Mutating an antibody Fv against a MerR family regulator

The target is a MerR family transcriptional regulator from Clostridiaceae, or possibly one domain of it: MNSDEFYTTGEFAKKAGVTIRTIRYYDSKGILKPSYTNNLGYRYYSDEDFIKLKKNLSFKVLGIILR

The starting binder is an antibody Fv with these heavy and light chains: VH: QVQLPESGPRLVKPSETLSLTCSVSGESISNSRLFWTWIRQHPGKGLEWIGNIKYNGNASYSPSLKTRLTISIDTSKNQFYLRLNSATAADTAVYYCARITLGYDPEVDRVGLMDVWGQGTTVTVSS VL: DIVMTQSPLSLPVTPGEPASISCRSSQSLSKDPGNAPVDWYLQKPGQSPQLLIYLVSKRFSGVPDRFSGSGSGTYFTLKISRVEAEDVGVYYCMQDHFDPETFGQGTKVEIK

This is the structural model for those sequences.
């Protein structure tokens, strides 16, 4: 794994403007799984994961508006 | 106090299996926040991570040893084990068991602390 | 595997003087300053290793405040502000960011 290709949970949460708790919740519910998890369970996210996160947030906003 | 004594034969012949036991005392090995770890220390080369195991039997292995390596756990005996097949002189080392406590950090999420070590046992692989 | 390279490998010290040990990783271990999964251990003569510093700069319980850590990216440092006789031994850096966990080769600190 190349270190420049992945974000830690903390880095990813910062990039996404959400809390680490939110990122943990998404993993636990299968909404957004990390691209890589090391042998101790440290989570790592990619730029592709950021796109997936944005897509999920957009659907929630659209859902609220259309209701 | 948590203690992690290692035990097993201190002399192993080449091509034979190196087998060690870590006996955990002072706490239950069956804890989802803990990893049970083998580390070895080569003369002149320092410390090398071998692998770890959780109470449920999920193990992770050093890639350089994986084809010869089995780590197992017996929660009823409060013990975990190292088995390294086809021993060579390069496997001569002091072997430690250690505990990793998985904690939480608000900036990085998970953090592993290798906070308890056994006293170490020397294994020599020699004809 | 991530290679952790320590410098110096041998560090003779006079008690009361500062000491500094560096550790360089073969790949970046953080994008942001601080809080990489880099730990420091001390192995005193005849003893097992003991945890000193975790997450670059956080002192483990019971570790004196003369020990401090810093660094980011590929370069990490352990400093002892005033070396005491009980600080002799071999110091190891370690990363558990990328599998497998890897240690530096060690720095032997001894009284000259």
């Amino acid at each position: 794994m190349n270190s420049d290709e992945f974000y830690t949970t903390g880095e990813f949460a910062k990039k996404a403007g959400v809390t680490i708790r939110t990122i943990r919740y998404y993993d636990s519910k299968g909404i957004l799984k990390p691209s890589y998890t090391n042998n101790l369970g440290y989570r790592y996210y990619s730029d592709e994961d950021f796109i997936k996160l944005k897509k999920n947030l957009s659907f929630k906003v659209l859902g609220i508006i259309l209701r | 106090q948590v203690q992690l004594p290692e035990s097993g034969p201190r002399l192993v012949k080449p091509s034979e299996t190196l087998s060690l036991t870590c006996s955990v005392s002072g706490e239950s090995i069956s804890n989802s926040r803990l990893f049970w770890t083998w580390i070895r220390q080569h003369p002149g080369k320092g410390l090398e991570w071998i692998g770890n195991i959780k109470y449920n039997g999920n193990a992770s292995y050093s890639p350089s040893l994986k084809t010869r390596l089995t780590i197992s756990i017996d929660t009823s005996k409060n013990q975990f084990y190292l088995r390294l097949n086809s021993a060579t002189a390069a496997d001569t080392a002091v072997y430690y068991c250690a505990r990793i406590t998985l904690g939480y950090d608000p900036e990085v999420d998970r953090v592993g602390l290798m906070d308890v070590w056994g006293q170490g046992t020397t294994v020599t692989v020699s004809s | 595997d991530i290679v952790m390279t320590q410098s110096p490998l041998s560090l003779p010290v006079t008690p009361g003087e500062p000491a500094s040990i560096s550790c360089r990783s073969s790949q970046s271990l953080s994008k942001d300053p601080g809080n990489a999964p880099v730990d420091w251990y001390l192995q005193k003569p005849g003893q097992s290793p003991q945890l000193l510093i975790y997450l670059v700069s956080k002192r483990f319980s019971g570790v004196p405040d003369r020990f401090s850590g810093s660094g980011s990216g590929t370069y990490f440092t352990l400093k002892i502000s005033r070396v005491e006789a009980e600080d002799v031994g071999v110091y190891y850096c370690m990363q558990d960011h990328f599998d497998p966990e890897t240690f530096g080769q060690g720095t032997k600190v001894e009284i000259k």

The site centers on the target's stretch from Tyr36 to Tyr44, where two strands flank a loop bearing Asn39 and Leu40. It extends to the N-terminal residues and to helical positions including Glu11, Lys14, Ile20 and Arg24. All structures and outcomes here are computed, and none has been checked by experiment.

Binder residues are marked heavy or light, and the others belong to the target. Numbering runs sequentially along each chain, without an antibody scheme. Each round mutates the baseline, meaning the best design so far, and is judged against it.

Problem: Round 1 makes heavy V111F in CDR-H3. What comes of exchanging a small branched side chain for an aromatic ring?

Solution: The mutation is predicted to be very harmful and is dropped. Heavy Val111 only grazes target Tyr42, yet with phenylalanine the antibody can no longer be placed reliably on the target. The ring may need more room than this loop position offers.

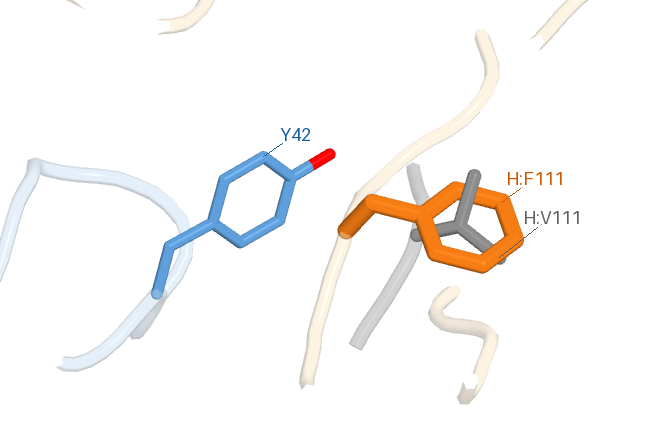
Heavy V111F is overlaid on the earlier design's pose near target Tyr42, with the old side chain gray, the new one orange and the target residue blue. Throughout, dashed lines are the polar contacts of just the one model drawn; the text follows the consensus of the predictions, so the two can differ.

Problem: How does light H97L, in CDR-L3, fare in round 2?

Solution: It is predicted to be harmless but no improvement, so the baseline stays. Light His97 hydrogen-bonds through its backbone to target Asn38 and Tyr44, while its side chain both rests against Tyr44 and bonds to it. Leucine keeps the Asn38 bond and the packing but loses both bonds to Tyr44, suggesting that nonpolar contact with that ring can suffice.

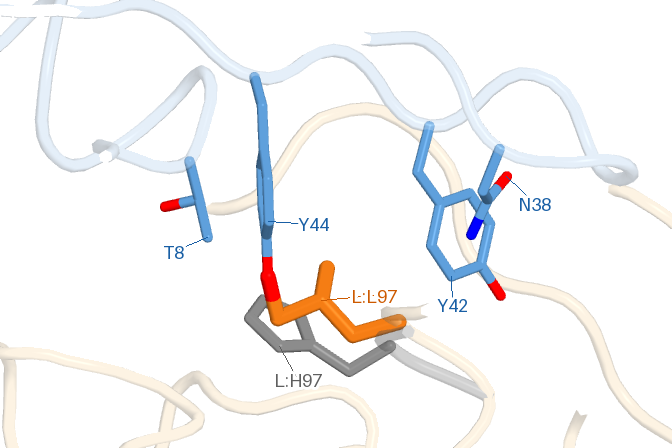
Light H97L is shown with target Thr8, Asn38, Tyr42 and Tyr44.

Problem: Round 3 moves a side-chain branch in CDR-H3 with heavy L102I. What follows?

Solution: The variant is a better predicted binder and becomes the baseline. Leucine brushes target Leu40 and Tyr42, and isoleucine brushes only Leu40, so the benefit is probably indirect. Heavy Arg110 gains a hydrogen bond to the Leu40 backbone and no longer sits close to the like charge of Arg43, while light Lys31 gains contact with Asp4. Branching nearer the backbone may favor a more suitable loop shape.

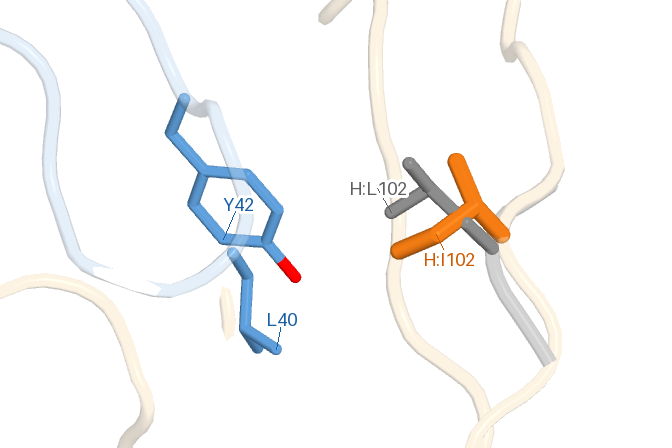
Heavy L102I appears beside target Leu40 and Tyr42.

Problem: What happens when round 4 puts an acid into CDR-H3 with heavy V108D?

Solution: The result is a poorer predicted binder, and valine stays. Heavy Val108 lies at the fringe of target Thr9, Gly10 and Ile20. Aspartate adds a hydrogen bond to the Gly10 backbone, but heavy Asp109 loses its packing against Ile20, as does heavy Trp49 against Asn39. The new bond may not repay those losses and the cost of drawing a charge out of water.

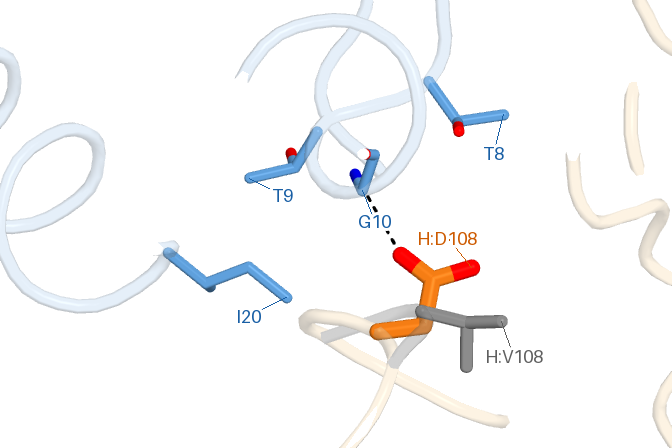
Heavy V108D is drawn with target Thr8, Thr9, Gly10 and Ile20.

Problem: Round 5 tries heavy S60K. How does a long, positive side chain do in CDR-H2?

Solution: Predicted binding is about the same, and the mutation is not kept. Lysine lies against target Asn39 as serine does. Asn39 loses its contact with heavy Trp49 and its hydrogen bond with heavy Asn52, apparently at little net cost.

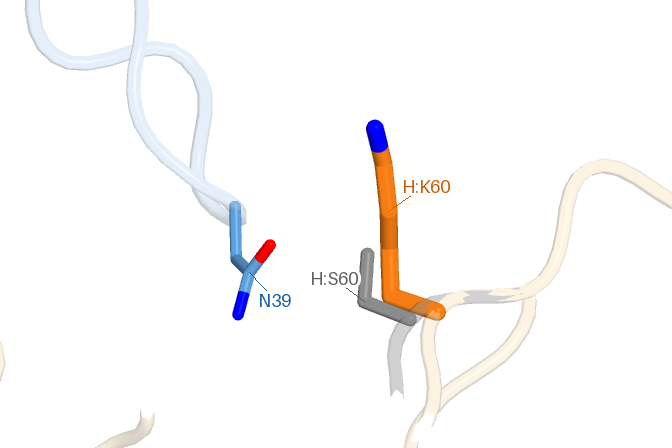
Heavy S60K is shown next to target Asn39.

Problem: In round 6, what does light S28N do in CDR-L1?

Solution: The mutation is predicted to be harmless, with no gain to carry forward. Asparagine preserves the bond from this position's backbone to target Ser3 and adds a hydrogen bond to Asp4. That bond may merely replace one with water.

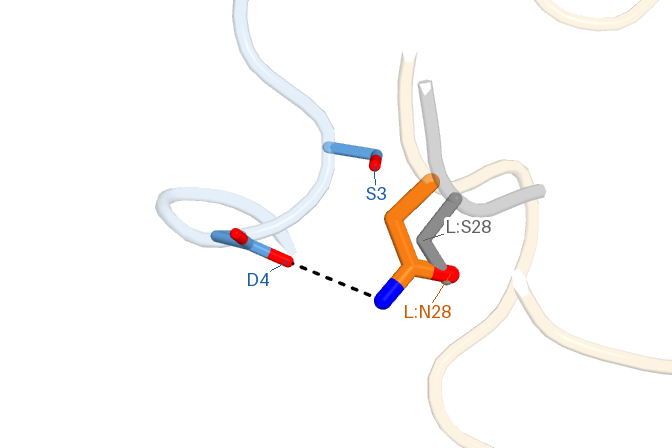
Light S28N appears with target Ser3 and Asp4.

Problem: Round 7 adds a hydroxyl to a CDR-H1 ring through heavy F35Y. What is the effect?

Solution: Predicted binding hardly moves, so phenylalanine remains. Both rings rest on target Leu40, and tyrosine also hydrogen-bonds to its backbone. Light Asp32 gains a salt bridge with Lys14, while heavy Asn52 loses its bond to Asn39. The gains and the loss may roughly cancel.

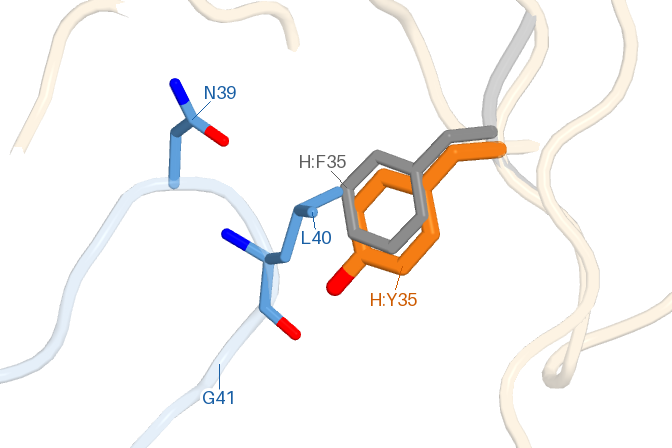
Heavy F35Y is drawn beside target Asn39, Leu40 and Gly41.

Problem: Round 8 returns to CDR-H2 with heavy S60R. How does arginine compare with serine?

Solution: It is predicted to be harmful and is set aside. Arginine still meets target Asn39, and heavy Trp49 loses contact with that residue. Lysine carries the same charge and causes the same loss without a penalty, so the contacts do not explain this result.

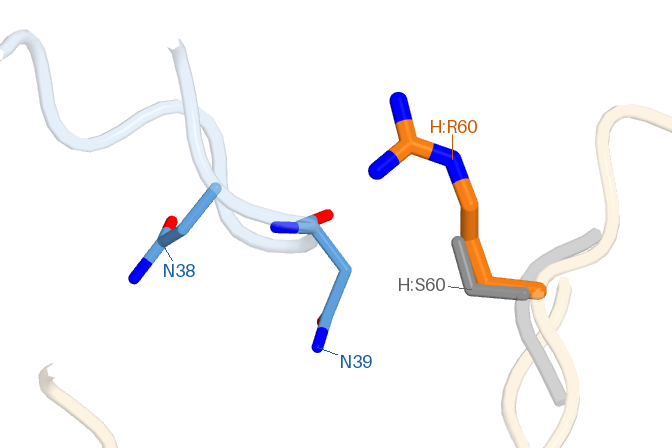
Heavy S60R is shown with target Asn38 and Asn39.

Problem: What does reversing a CDR-L1 charge with light D32K do in round 9?

Solution: It gives a poorer predicted binder, and the baseline stands. In this baseline, light Asp32 makes only glancing contact with target Glu11 and Lys14. Lysine brings a positive charge close to Lys14, and neighboring light Lys31 loses its bond to the Ser3 backbone and its packing against Glu11. Repulsion plausibly displaces the loop.

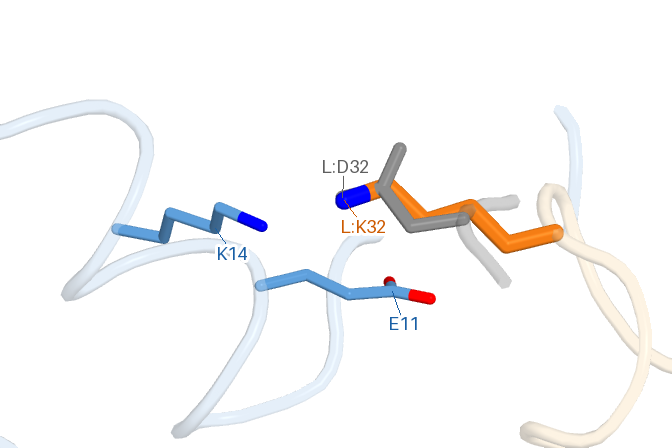
Light D32K appears near target Glu11 and Lys14.

Problem: Round 10 replaces an acid in CDR-L3 with an aromatic residue. How does light D99Y fare?

Solution: The variant is a far poorer predicted binder and is discarded. Light Asp99 nestles against target Asn38 and Asn39, hydrogen-bonding to Tyr36 and to both the side chain and backbone of Asn39. With tyrosine, no trustworthy arrangement of the complex emerges. A bulky ring probably cannot reproduce the bonds of a compact carboxylate here.

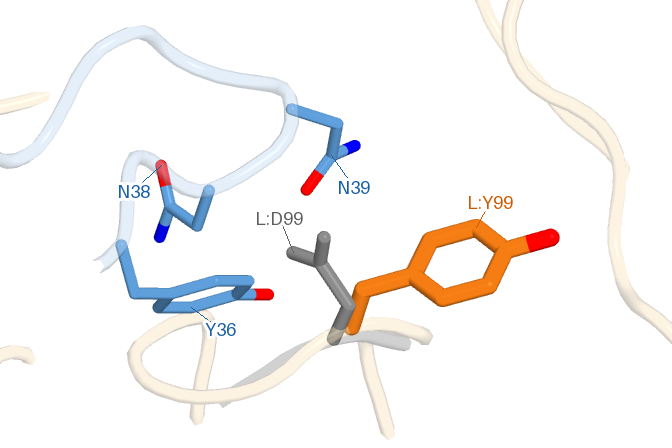
Light D99Y is drawn with target Tyr36, Asn38 and Asn39.

Problem: In round 11, what comes of heavy R110Y in CDR-H3?

Solution: This mutation is predicted to be severely harmful, so arginine stays. Heavy Arg110 lies along target Gly41 and Tyr42 and hydrogen-bonds to the backbones of Leu40 and Gly41. The tyrosine variant has no dependable modeled placement. Arginine's reach and hydrogen-bond donors likely suit this stretch of backbone in a way a rigid ring does not.

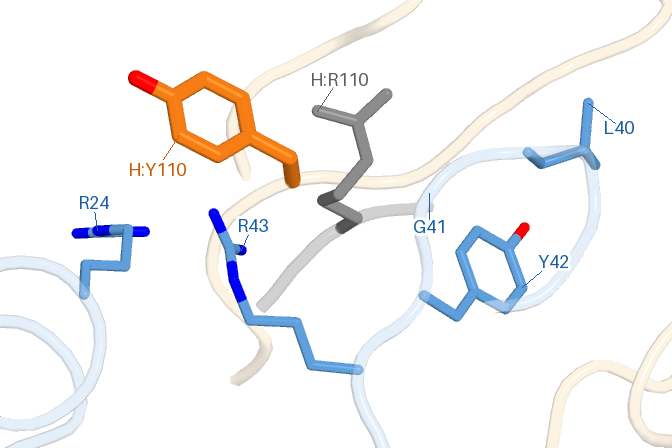
Heavy R110Y is overlaid on the earlier design's pose with target Arg24, Leu40, Gly41, Tyr42 and Arg43.

Problem: Round 12 makes heavy D109S. How does a small, neutral side chain do at this CDR-H3 position?

Solution: It makes a much poorer predicted binder and is rejected. Heavy Asp109 forms salt bridges with target Arg24 and Arg43 and touches Thr9 and Ile20, whereas serine keeps only the Thr9 contact. Heavy Arg110 also loses its bond to Gly41, and light Lys31 its contact with Asp4. Leaving the target's arginines without their negative partner is the likeliest cause.

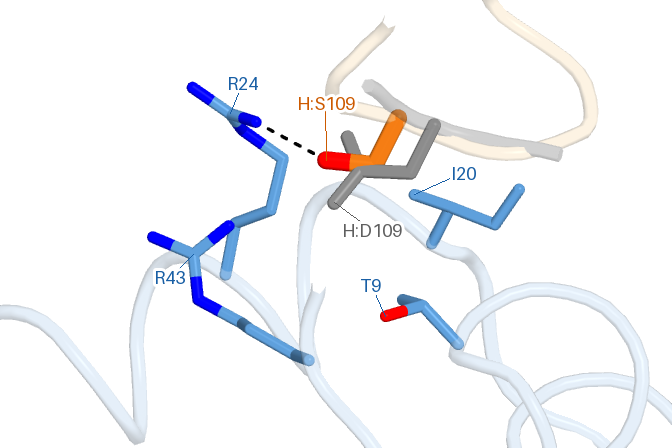
Heavy D109S is shown among target Thr9, Ile20, Arg24 and Arg43.

Problem: What happens in round 13, when light P37F replaces a CDR-L1 proline?

Solution: The mutation is predicted to be helpful and joins the baseline. Both side chains lie against target Tyr42. Light Asp32 gains a salt bridge with Lys14, while light Lys31 loses its packing against Glu11 and light His97 its side-chain bond to Tyr44. Phenylalanine may cover Tyr42 better, or removing proline may let the loop settle differently.

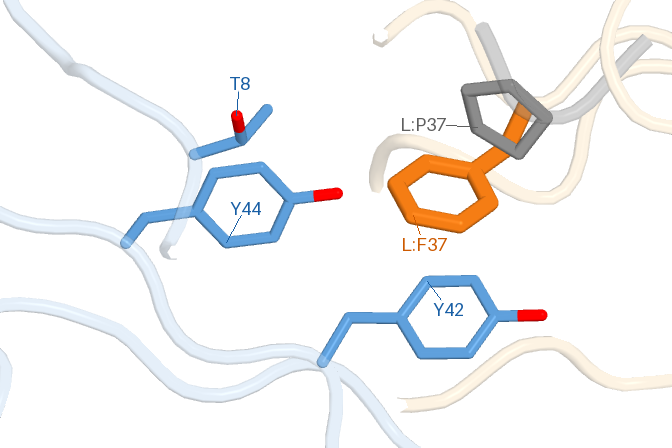
Light P37F appears with target Thr8, Tyr42 and Tyr44.

Problem: Round 14 enlarges a CDR-L3 ring with light F98W. What changes?

Solution: Predicted binding stays level, and the baseline is retained. Light Phe98 contacts target Met1, Ser3, Tyr36 and Tyr44, and tryptophan reaches Phe6 as well. However, heavy Trp49 and heavy Asn52 lose their interactions with Asn39, and light Lys31 loses its backbone bond to Glu11, perhaps offsetting the broader packing.

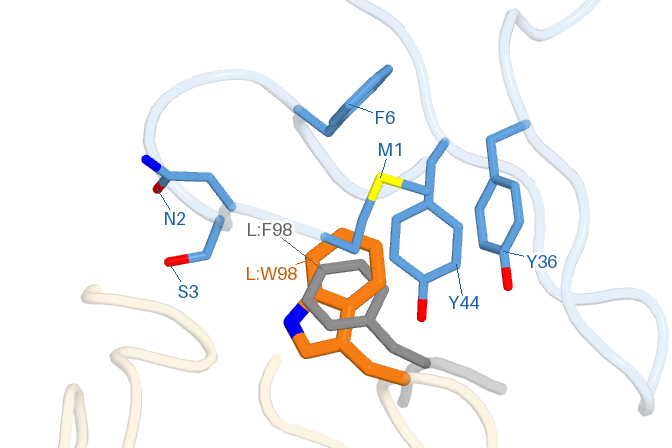
Light F98W is drawn with target Met1, Asn2, Ser3, Phe6, Tyr36 and Tyr44.

Problem: How does the same position respond to light F98L in round 15?

Solution: The smaller side chain is predicted to be harmless, though it is not adopted. Leucine keeps target Met1 and Ser3 but gives up Tyr36 and Tyr44, and light Asp99 loses its backbone bond to Tyr36. Together with round 14, this suggests that the position accepts hydrophobic residues of quite different sizes.

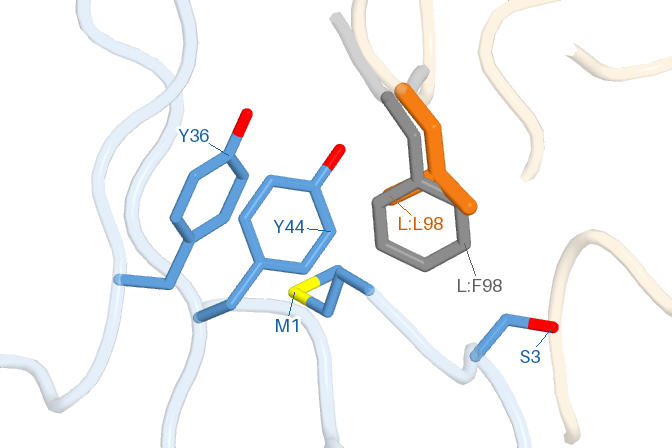
Light F98L is shown beside target Met1, Ser3, Tyr36 and Tyr44.

Problem: Round 16 adds a positive charge to CDR-L1 with light S30R. What is the outcome?

Solution: The variant is a poorer predicted binder, so serine stays. Light Ser30 scarcely reaches target Glu11, whereas arginine lies against it and forms a salt bridge. Meanwhile, light Lys31 loses its backbone bond to Glu11, light Asp32 its bridge with Lys14, and light Phe98 its contact with Tyr36. The new pairing seems to cost more than it supplies.

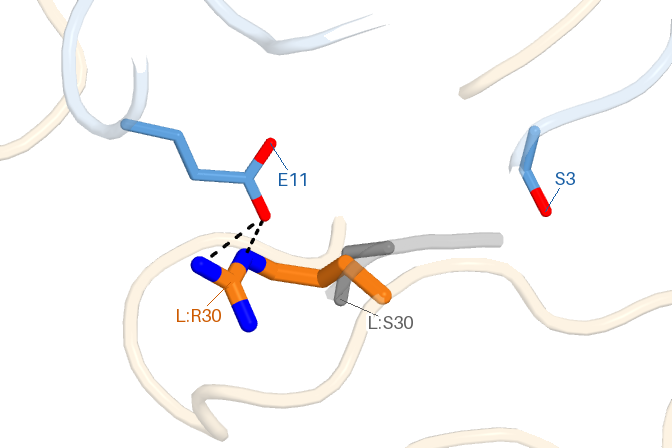
Light S30R appears with target Ser3 and Glu11.

Problem: In round 17, light E101L makes a CDR-L3 acid nonpolar. How does the design respond?

Solution: The mutation is predicted to be harmless, without an advantage, and is not kept. Light Glu101 hydrogen-bonds to target Asn39, while leucine finds no lasting contact. Heavy Phe35 now meets Asn39, heavy Trp49 and heavy Asn52 lose their interactions with it, and light Phe98 leaves Tyr36. The glutamate's bond appears dispensable.

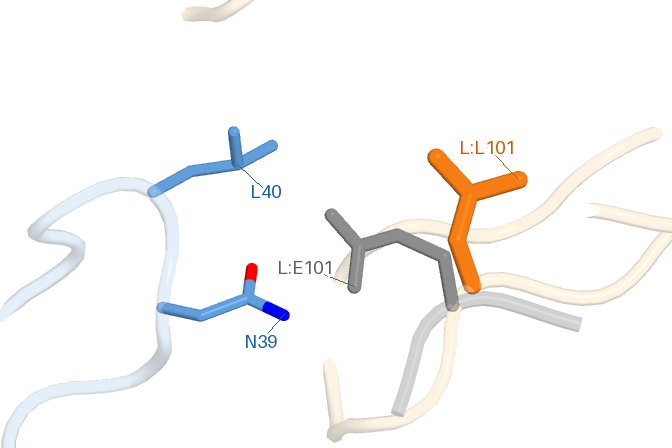
Light E101L is drawn near target Asn39 and Leu40.

The best design overall carries L102I/P37F, in the heavy and light chains respectively. It is a far better predicted binder than the start, although confidence in its modeled interface is only moderate.

Its sequence is: VH: QVQLPESGPRLVKPSETLSLTCSVSGESISNSRLFWTWIRQHPGKGLEWIGNIKYNGNASYSPSLKTRLTISIDTSKNQFYLRLNSATAADTAVYYCARITIGYDPEVDRVGLMDVWGQGTTVTVSS VL: DIVMTQSPLSLPVTPGEPASISCRSSQSLSKDPGNAFVDWYLQKPGQSPQLLIYLVSKRFSGVPDRFSGSGSGTYFTLKISRVEAEDVGVYYCMQDHFDPETFGQGTKVEIK

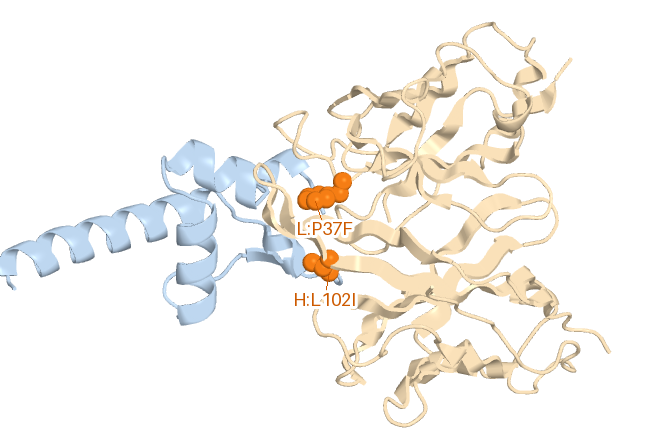
The final complex shows the target in pale blue and the binder in pale orange, with side chains that differ from the start as orange spheres.

Against this target, the predictions favor an acid at heavy 109 to pair with Arg24 and Arg43, an arginine at heavy 110 to bond to the backbone of Leu40 and Gly41, and a compact hydrogen-bond acceptor at light 99 facing Tyr36 and Asn39. These positions appear to carry the interface, though each is probed by just one substitution. Around them, the models prefer isoleucine at heavy 102 and phenylalanine at light 37, against Tyr42. Light 97 accepts leucine, light 98 accepts smaller or larger hydrophobic side chains, and light 101 can do without its acid.

The predictions argue against a bulky ring at heavy 111, tyrosine at heavy 110 or light 99, serine at heavy 109, aspartate at heavy 108 and arginine at heavy 60. They also disfavor added positive charge at light 30 or light 32, near Glu11 and Lys14. More broadly, they favor preserving the central polar contacts and refining the nonpolar residues nearby over giving a side chain a new hydrogen bond or salt bridge of its own.